Target, a RES domain-containing protein from Cytophagales: MLVYRISKQIYANDLTGTGAGLYGGRWNPKGINLVYTAGSTSLACLEYLVHNFHIMGKQEICLSEIFVADEALIEEVSLNDLPADWQTKKFTPLSTQKIGFNFFHRAEAYLLKVPSAIVPNEFNYLLNPLHPDHKQTSIHQQITPFTIDERLFMF

Starting design, a 74-residue minibinder: HDGESALDIVLRFARRFRRRIEEEEDPEEKERLKRLLYAALFFLQLILAAPKSEEEARESVERFISALERLVFN

Predicted starting complex, target first:
Amino acid sequence: MLVYRISKQIYANDLTGTGAGLYGGRWNPKGINLVYTAGSTSLACLEYLVHNFHIMGKQEICLSEIFVADEALIEEVSLNDLPADWQTKKFTPLSTQKIGFNFFHRAEAYLLKVPSAIVPNEFNYLLNPLHPDHKQTSIHQQITPFTIDERLFMF
Amino acid sequence: HDGESALDIVLRFARRFRRRIEEEEDPEEKERLKRLLYAALFFLQLILAAPKSEEEARESVERFISALERLVFN
């Protein structure tokens, strides 16, 4: 199956999850390396836009199409298991980080399928880089947009 | 009949969004919407640059636009 990531171009080939481990994320505490991907190109772009709006235009970015083996085991998080406020700006991600922590240490499934906090009925996929199936994960394509003249977007 | 191209969908979105920017009276919100349109068009061009069928391209731009408009205007 294919999953998608927007990242800074300098990290586009990095499948280690060290960035998530360094800073923590919605689904992992600091010290837990997970690779965050989206189930579609549109979701990957929207997720990046929402989280990085204030620095847009200051970074060279890359869209990566990542292949994951079709037989890889997927663990799914149900909306019914999440706190009612999990999508709000004020949400402290302790319960969602615990889910990712347990997924990572269990090391049974390779992917954790989580609902998007941004788009209803769309999903992000977290890859465990220490799972044996990670060796089969590869970047199939990268799209680096050439610099677009900002004058084309003058409003 | 011919369907609308992915590029046509992006152009229609840009025109609609520019109209909403022109109608906004709050200077701070107007500037925020301008920056948001710039970022949205940047990502829409990235989506269009990905190698896919025309049908997949239309689906991808429609999903992005629909989701963005829900977040901004609802």

The site was largely hydrophobic. Target C45, L46 and L49 lay along a helix, near strand residues I6, I61, L63 and I143 and loop residues F53 and M56, while L152, F153 and F155 formed a patch at the C-terminus. The binder had three helices, with the second making most of the contacts, the first touching target F155 and the third lying against the target's helix.

All structures and outcomes here were computed by comparing predicted interfaces, and none was measured.

## Trial 1: R18M

R18M, in the binder's first helix, was predicted to bind more weakly than the starting design. Methionine rested against target F155 just as arginine had, so the contacts offered no clear explanation. Arginine's charge may have suited the aromatic ring or the nearby end of the target chain. The mutation was dropped.

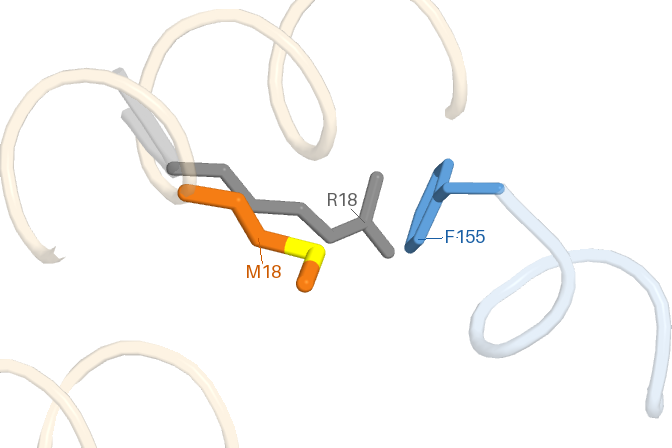
R18M beside target F155, with the old side chain in gray, the new one in orange and the target in blue. The close-ups each come from a single predicted structure, whose polar contacts are dashed; the text counts only contacts that most of the models share.

## Trial 2: A14K

A14K, also in the first helix, was expected to enhance affinity. Alanine had made no consistent contact, whereas lysine lay against target L152 and F155 and hydrogen-bonded to the backbone of R151 and L152. Its long stem and amino tip probably suited a patch offering both hydrophobic side chains and free carbonyls. This design became the current lead.

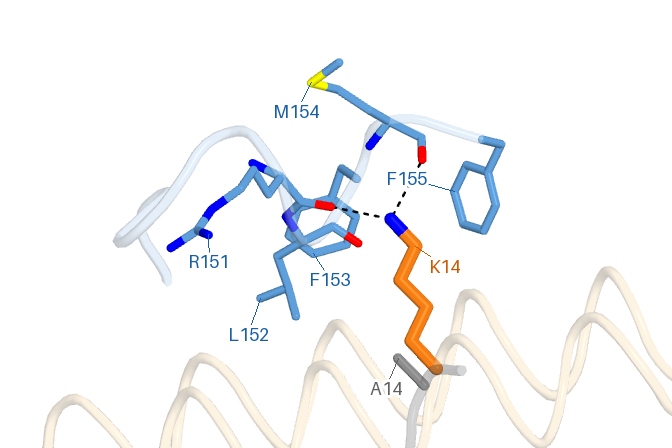
A14K with target R151, L152, F153, M154 and F155.

## Trial 3: L7E, K14L, F42L

Together, L7E, K14L and F42L were predicted to weaken binding. L14 lost the lysine's hydrogen bonds and packing, and E7 no longer touched target D149, whose charge may have repelled it. In the second helix, L42 gave up target M56 and I61, kept P145 and added I148. Any of these could have contributed, and none was kept.

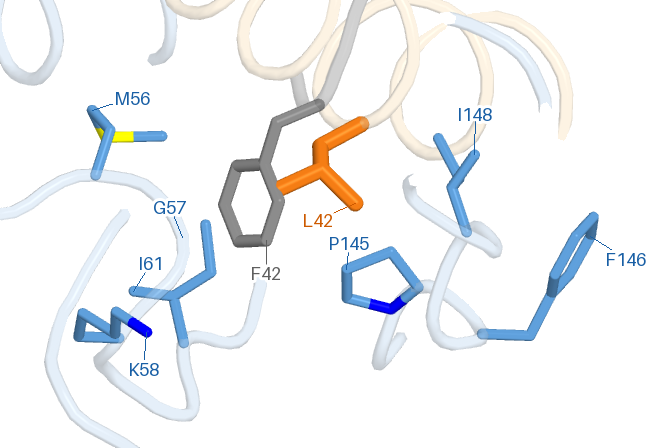
F42L with target M56, I61, P145 and I148.

## Trial 4: A39G, Q45S

With A39G and Q45S in the second helix, the design was predicted to bind more tightly. Both side chains shrank, leaving G39 only grazing target M56, and S45 largely clear of I148, L152 and F153. Meanwhile binder Y38 reached target M56 and binder L68 reached target L49. Less bulk may have let the helices settle better, though neither mutation was tested alone. Both entered the current lead.

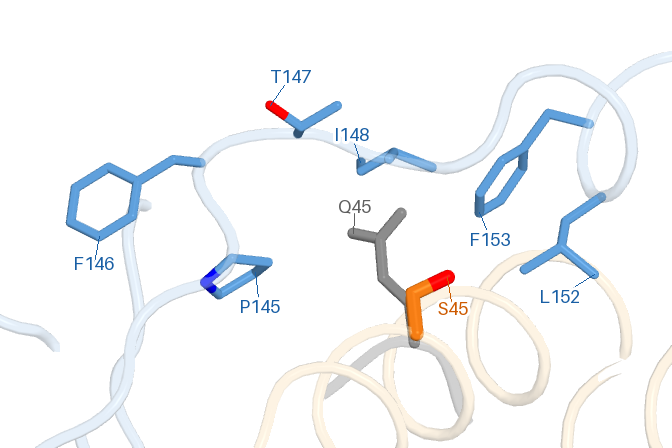
Q45S with target I148, L152 and F153.

## Trial 5: R35I, R70Y

The pair R35I and R70Y was expected to reduce affinity. I35 kept the arginine's contact with target F53, and in the third helix Y70 lost a marginal one with target V119. The recently gained contacts of binder Y38 and L68 disappeared too, suggesting a shift in seating that could not be assigned to either mutation. The current lead was unchanged.

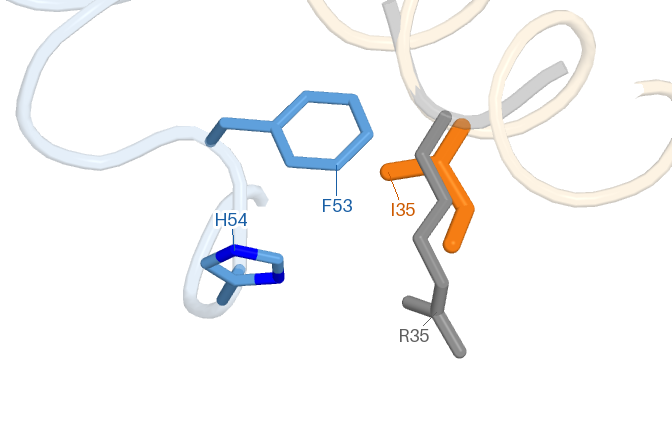
R35I beside target F53 and H54.

## Trial 6: G39A, F43A

Weaker binding was predicted for G39A with F43A. Binder F43 had filled a pocket lined by target I6, C45, Y48, L49, M56 and I61, and alanine there reached only C45. The restored A39 touched target L49, F53 and M56. An underfilled pocket seemed the likelier cause, although the two effects were not separated, and both mutations were discarded.

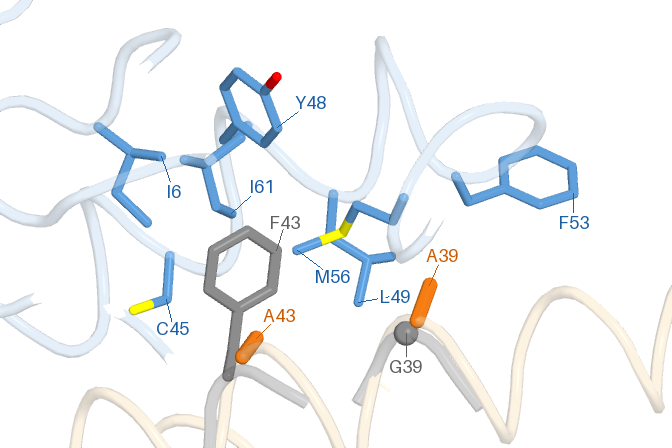
F43A and G39A with target I6, C45, Y48, L49, F53, M56 and I61.

## Trial 7: R35L, L46I

R35L and L46I, both in the second helix, gave a design predicted to bind more weakly. L35 still touched target F53, while I46 kept target L63 and traded I143 for P145. Branching near the backbone may have fitted less well against those strands, but the lost charge at position 35 could also have mattered. Neither was adopted.

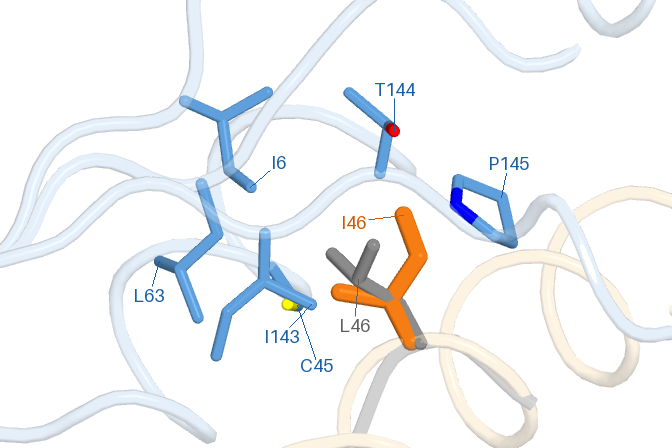
L46I with target L63, I143 and P145.

## Trial 8: L68F

L68F, in the third helix, was expected to reduce affinity sharply. Phenylalanine met the same target residues as leucine, L46 and L49. Across the interface, however, binder V10 and L11 lost target L152, and K14 lost a hydrogen bond to the backbone of target M154. The larger ring may have displaced the binder enough to loosen its first helix. Leucine stayed.

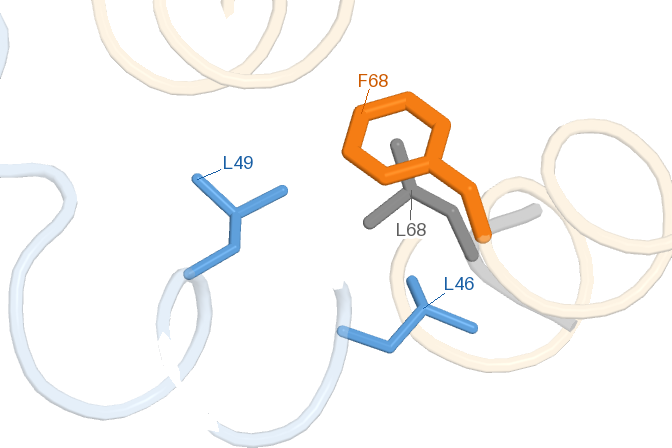
L68F against target L46 and L49.

## Trial 9: F43Y, A67P, L68Q

F43Y, A67P and L68Q together were predicted to make binding far weaker. The binder adopted a different pose, with Y43 out of the pocket and against target Y11, D14 and T18. Position 67 lost target V119, and position 68 lost target L46 and L49. Polar groups at hydrophobic contacts and a proline within a helix were all plausible causes. The set was rejected.

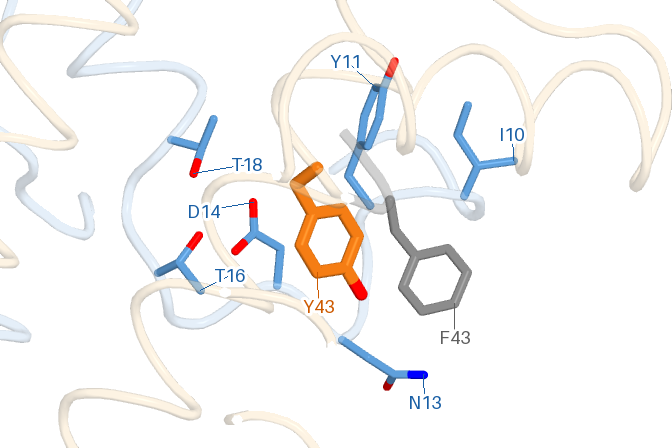
F43Y near target Y11, D14 and T18, with the old binder laid onto the new pose.

## Trial 10: R32L, L46M, K52Y

Combining R32L, L46M and K52Y was expected to lower affinity. L32 retained contact with target F53, and M46 kept target L63 while swapping I143 for I61. In the binder's loop, Y52 hydrogen-bonded to target T41, where lysine had only brushed E65. These contacts did not account for the outcome, and the current lead stood.

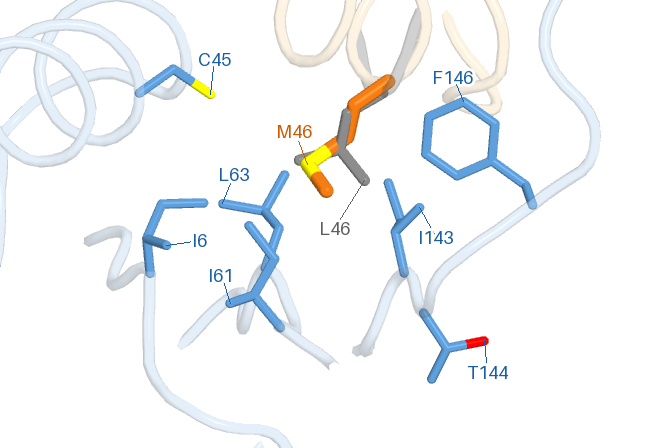
L46M with target I61, L63 and I143.

## Trial 11: F42I, F43L, I47M

Tighter binding was predicted for F42I, F43L and I47M, all in the second helix. I42 kept target M56 and I61 and added G57, K58 and F153. L43 held the pocket except for target Y48, and M47 touched target C45 as isoleucine had. Smaller aliphatic side chains may have nested more closely than the adjacent rings, but the credit belonged to the set, which became part of the current lead.

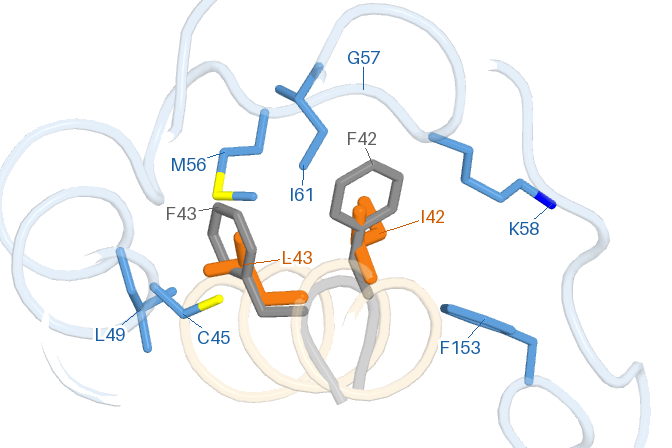
F43L and F42I with target C45, L49, M56, G57, K58, I61 and F153.

## Trial 12: R35M, L46M

R35M with L46M left predicted affinity about the same. M35 added target H54 to F53, and M46 left target F146 but spread onto C62, I143, T144 and P145. Binder I42 lost target G57 and K58, and K14 lost its bond to target R151, so gains and losses may have cancelled. The pair was not carried forward.

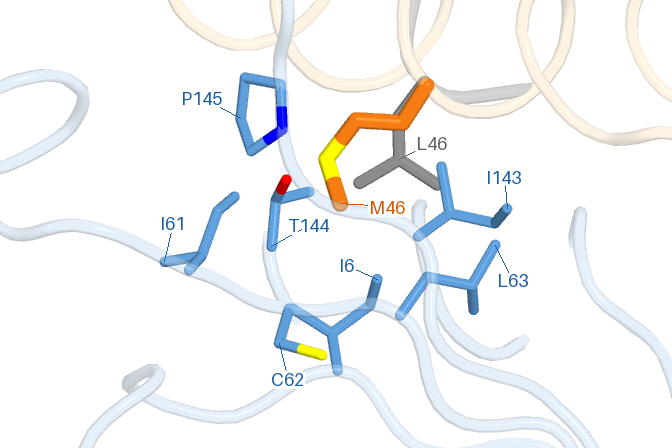
L46M with target I61, C62, L63, I143, T144 and P145.

## Trial 13: R32I, L48I, S66N

No clear change in affinity was expected from R32I, L48I and S66N. I32 touched target F53 as arginine had, I48 lost a faint contact with target L152, and position 66 stayed off the interface. These peripheral positions seemed tolerant, and the current lead was retained.

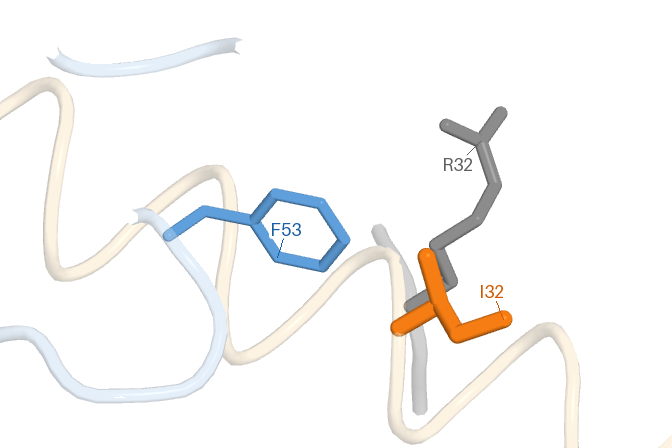
R32I beside target F53.

## Trial 14: V10A

The V10A variant was predicted to bind about as tightly as the current lead. Alanine scarcely reached target L152, on which valine had rested, while binder L7 gained target R151 and S45 hydrogen-bonded to the backbone of target D149. The valine's contact appeared dispensable, or was offset by these shifts. The mutation was not kept.

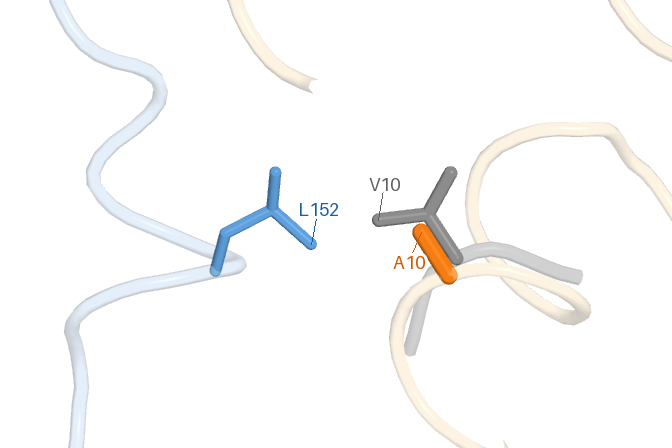
V10A beside target L152.

## Trial 15: D2S, L46M, S60D

D2S, L46M and S60D were expected to leave affinity essentially unchanged. Position 2 remained away from the target, M46 again exchanged target F146 for C62, T144 and P145, and D60 lost the serine's hydrogen bond to target T41. Methionine thus looked acceptable at position 46, hinting that its companions in trial 10 had caused that setback. None was adopted.

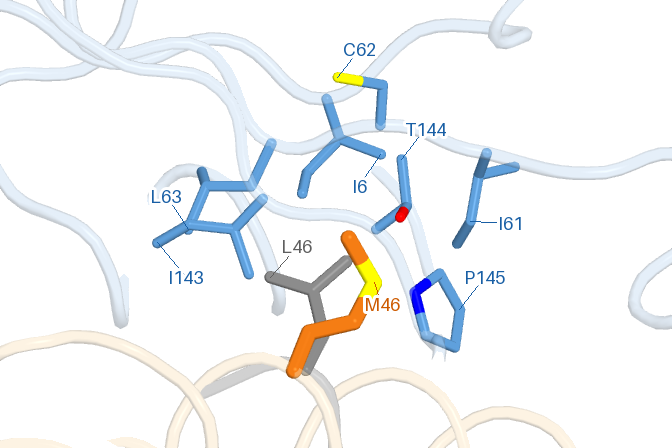
L46M with target I61, C62, L63, T144 and P145.

## Trial 16: L43I

On its own, L43I was predicted to weaken binding. Isoleucine kept target C45 and M56 but lost I6, L49 and I61. Since the two residues are isomers, shape was the likely cause: isoleucine branches closer to the backbone and apparently could not fill the pocket as leucine and phenylalanine had. L43 remained.

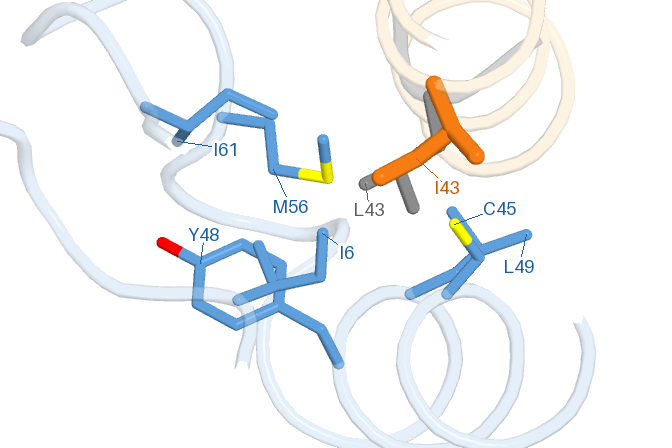
L43I with target I6, C45, L49, M56 and I61.

## Trial 17: E56R

E56R, in the third helix, had no appreciable effect on predicted affinity. Neither side chain made lasting contact with the target, which probably explained why a charge reversal mattered so little. The current lead kept its glutamate.

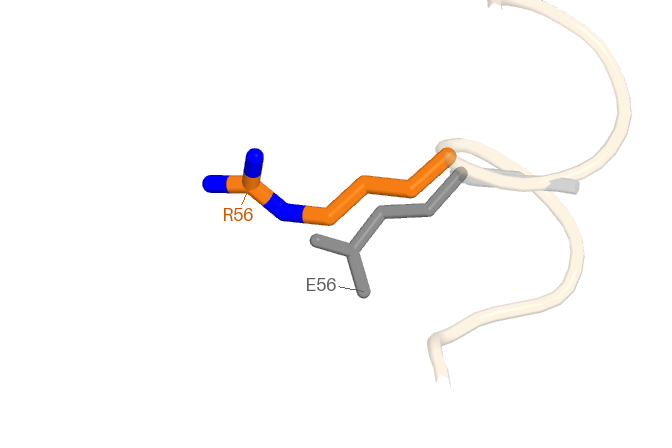
E56R, with no target residue close enough to be drawn.

## Trial 18: L36G, A49I

A design carrying L36G and A49I was predicted to bind much more weakly. G36 all but lost the leucine's packing against target L49 and F53, and glycine may also have destabilized the second helix. I49 pressed against target I143, F146 and I148, where alanine had made at most light contact, so crowding was another possibility. Both were discarded.

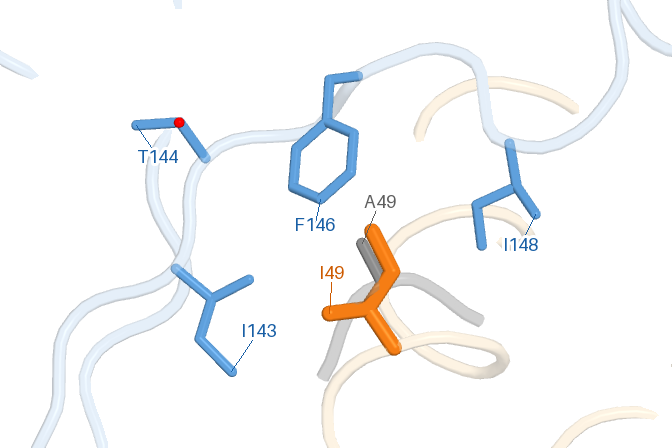
A49I with target I143, T144, F146 and I148.

## Trial 19: R20N

Predicted binding was little changed by R20N. This first-helix position had no stable contact with the target before or after. Binder L46 shifted from target F146 to T144 and P145, as in other neutral trials, suggesting some play in that region. The mutation was not retained.

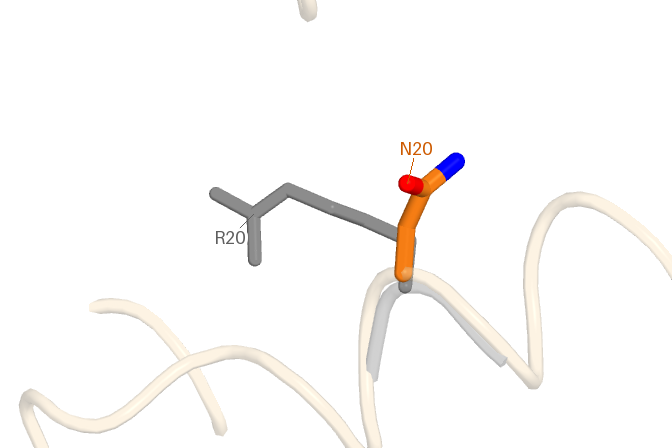
R20N, with no target residue near enough to be shown.

## The final design

The best design came from trial 11 and carried A14K, A39G, F42I, F43L, Q45S and I47M. It was predicted to bind far more tightly than the start, with a confidently modelled interface.

Final sequence: HDGESALDIVLRFKRRFRRRIEEEEDPEEKERLKRLLYGALILLSLMLAAPKSEEEARESVERFISALERLVFN

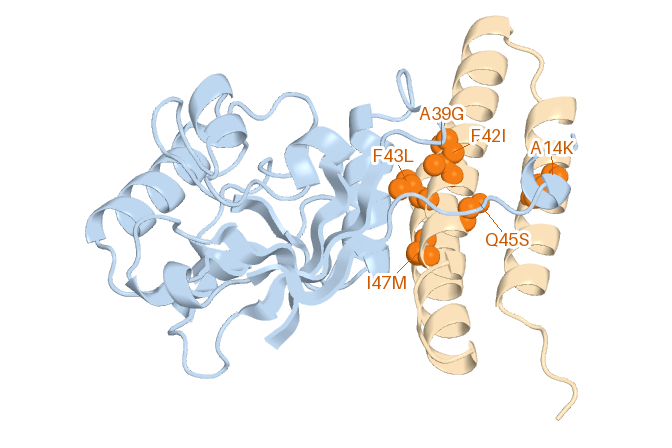
The final complex, with the target in pale blue, the binder in pale orange and the side chains that differ from the start as orange spheres.

## What the target wants

The predictions favored a hydrophobic second helix with carefully sized side chains. Binder position 43 needed to fill the pocket around target I6, C45, L49, M56 and I61, where leucine or phenylalanine served and isoleucine fell short. Around it, the best design had I42 against target M56 and I61, M47 against target C45, and leucine at 46 against target I61 and L63, where methionine also appeared acceptable. Binder L36 covered target L49 and F53. Small residues at 39, 45 and 49 were favored, though only on evidence from combined mutations.

The flanking helices had the clearest preferences in single mutations. Lysine at 14 was favored, probably for its hydrogen bonds to the target's C-terminal backbone, and arginine at 18 was preferred to methionine beside target F155. Position 68 suited leucine against target L46 and L49, while the third helix also supplied packing from F64 and L71 and an untested salt bridge from R63 to target E122.

The predictions argued most directly against a ring at 68 and early branching at 43. Grouped mutations also cautioned against stripping the side chain from 36 or 43, burying polar groups and putting proline in the third helix. Changes away from the interface, as at 20 and 56, offered no predicted gain.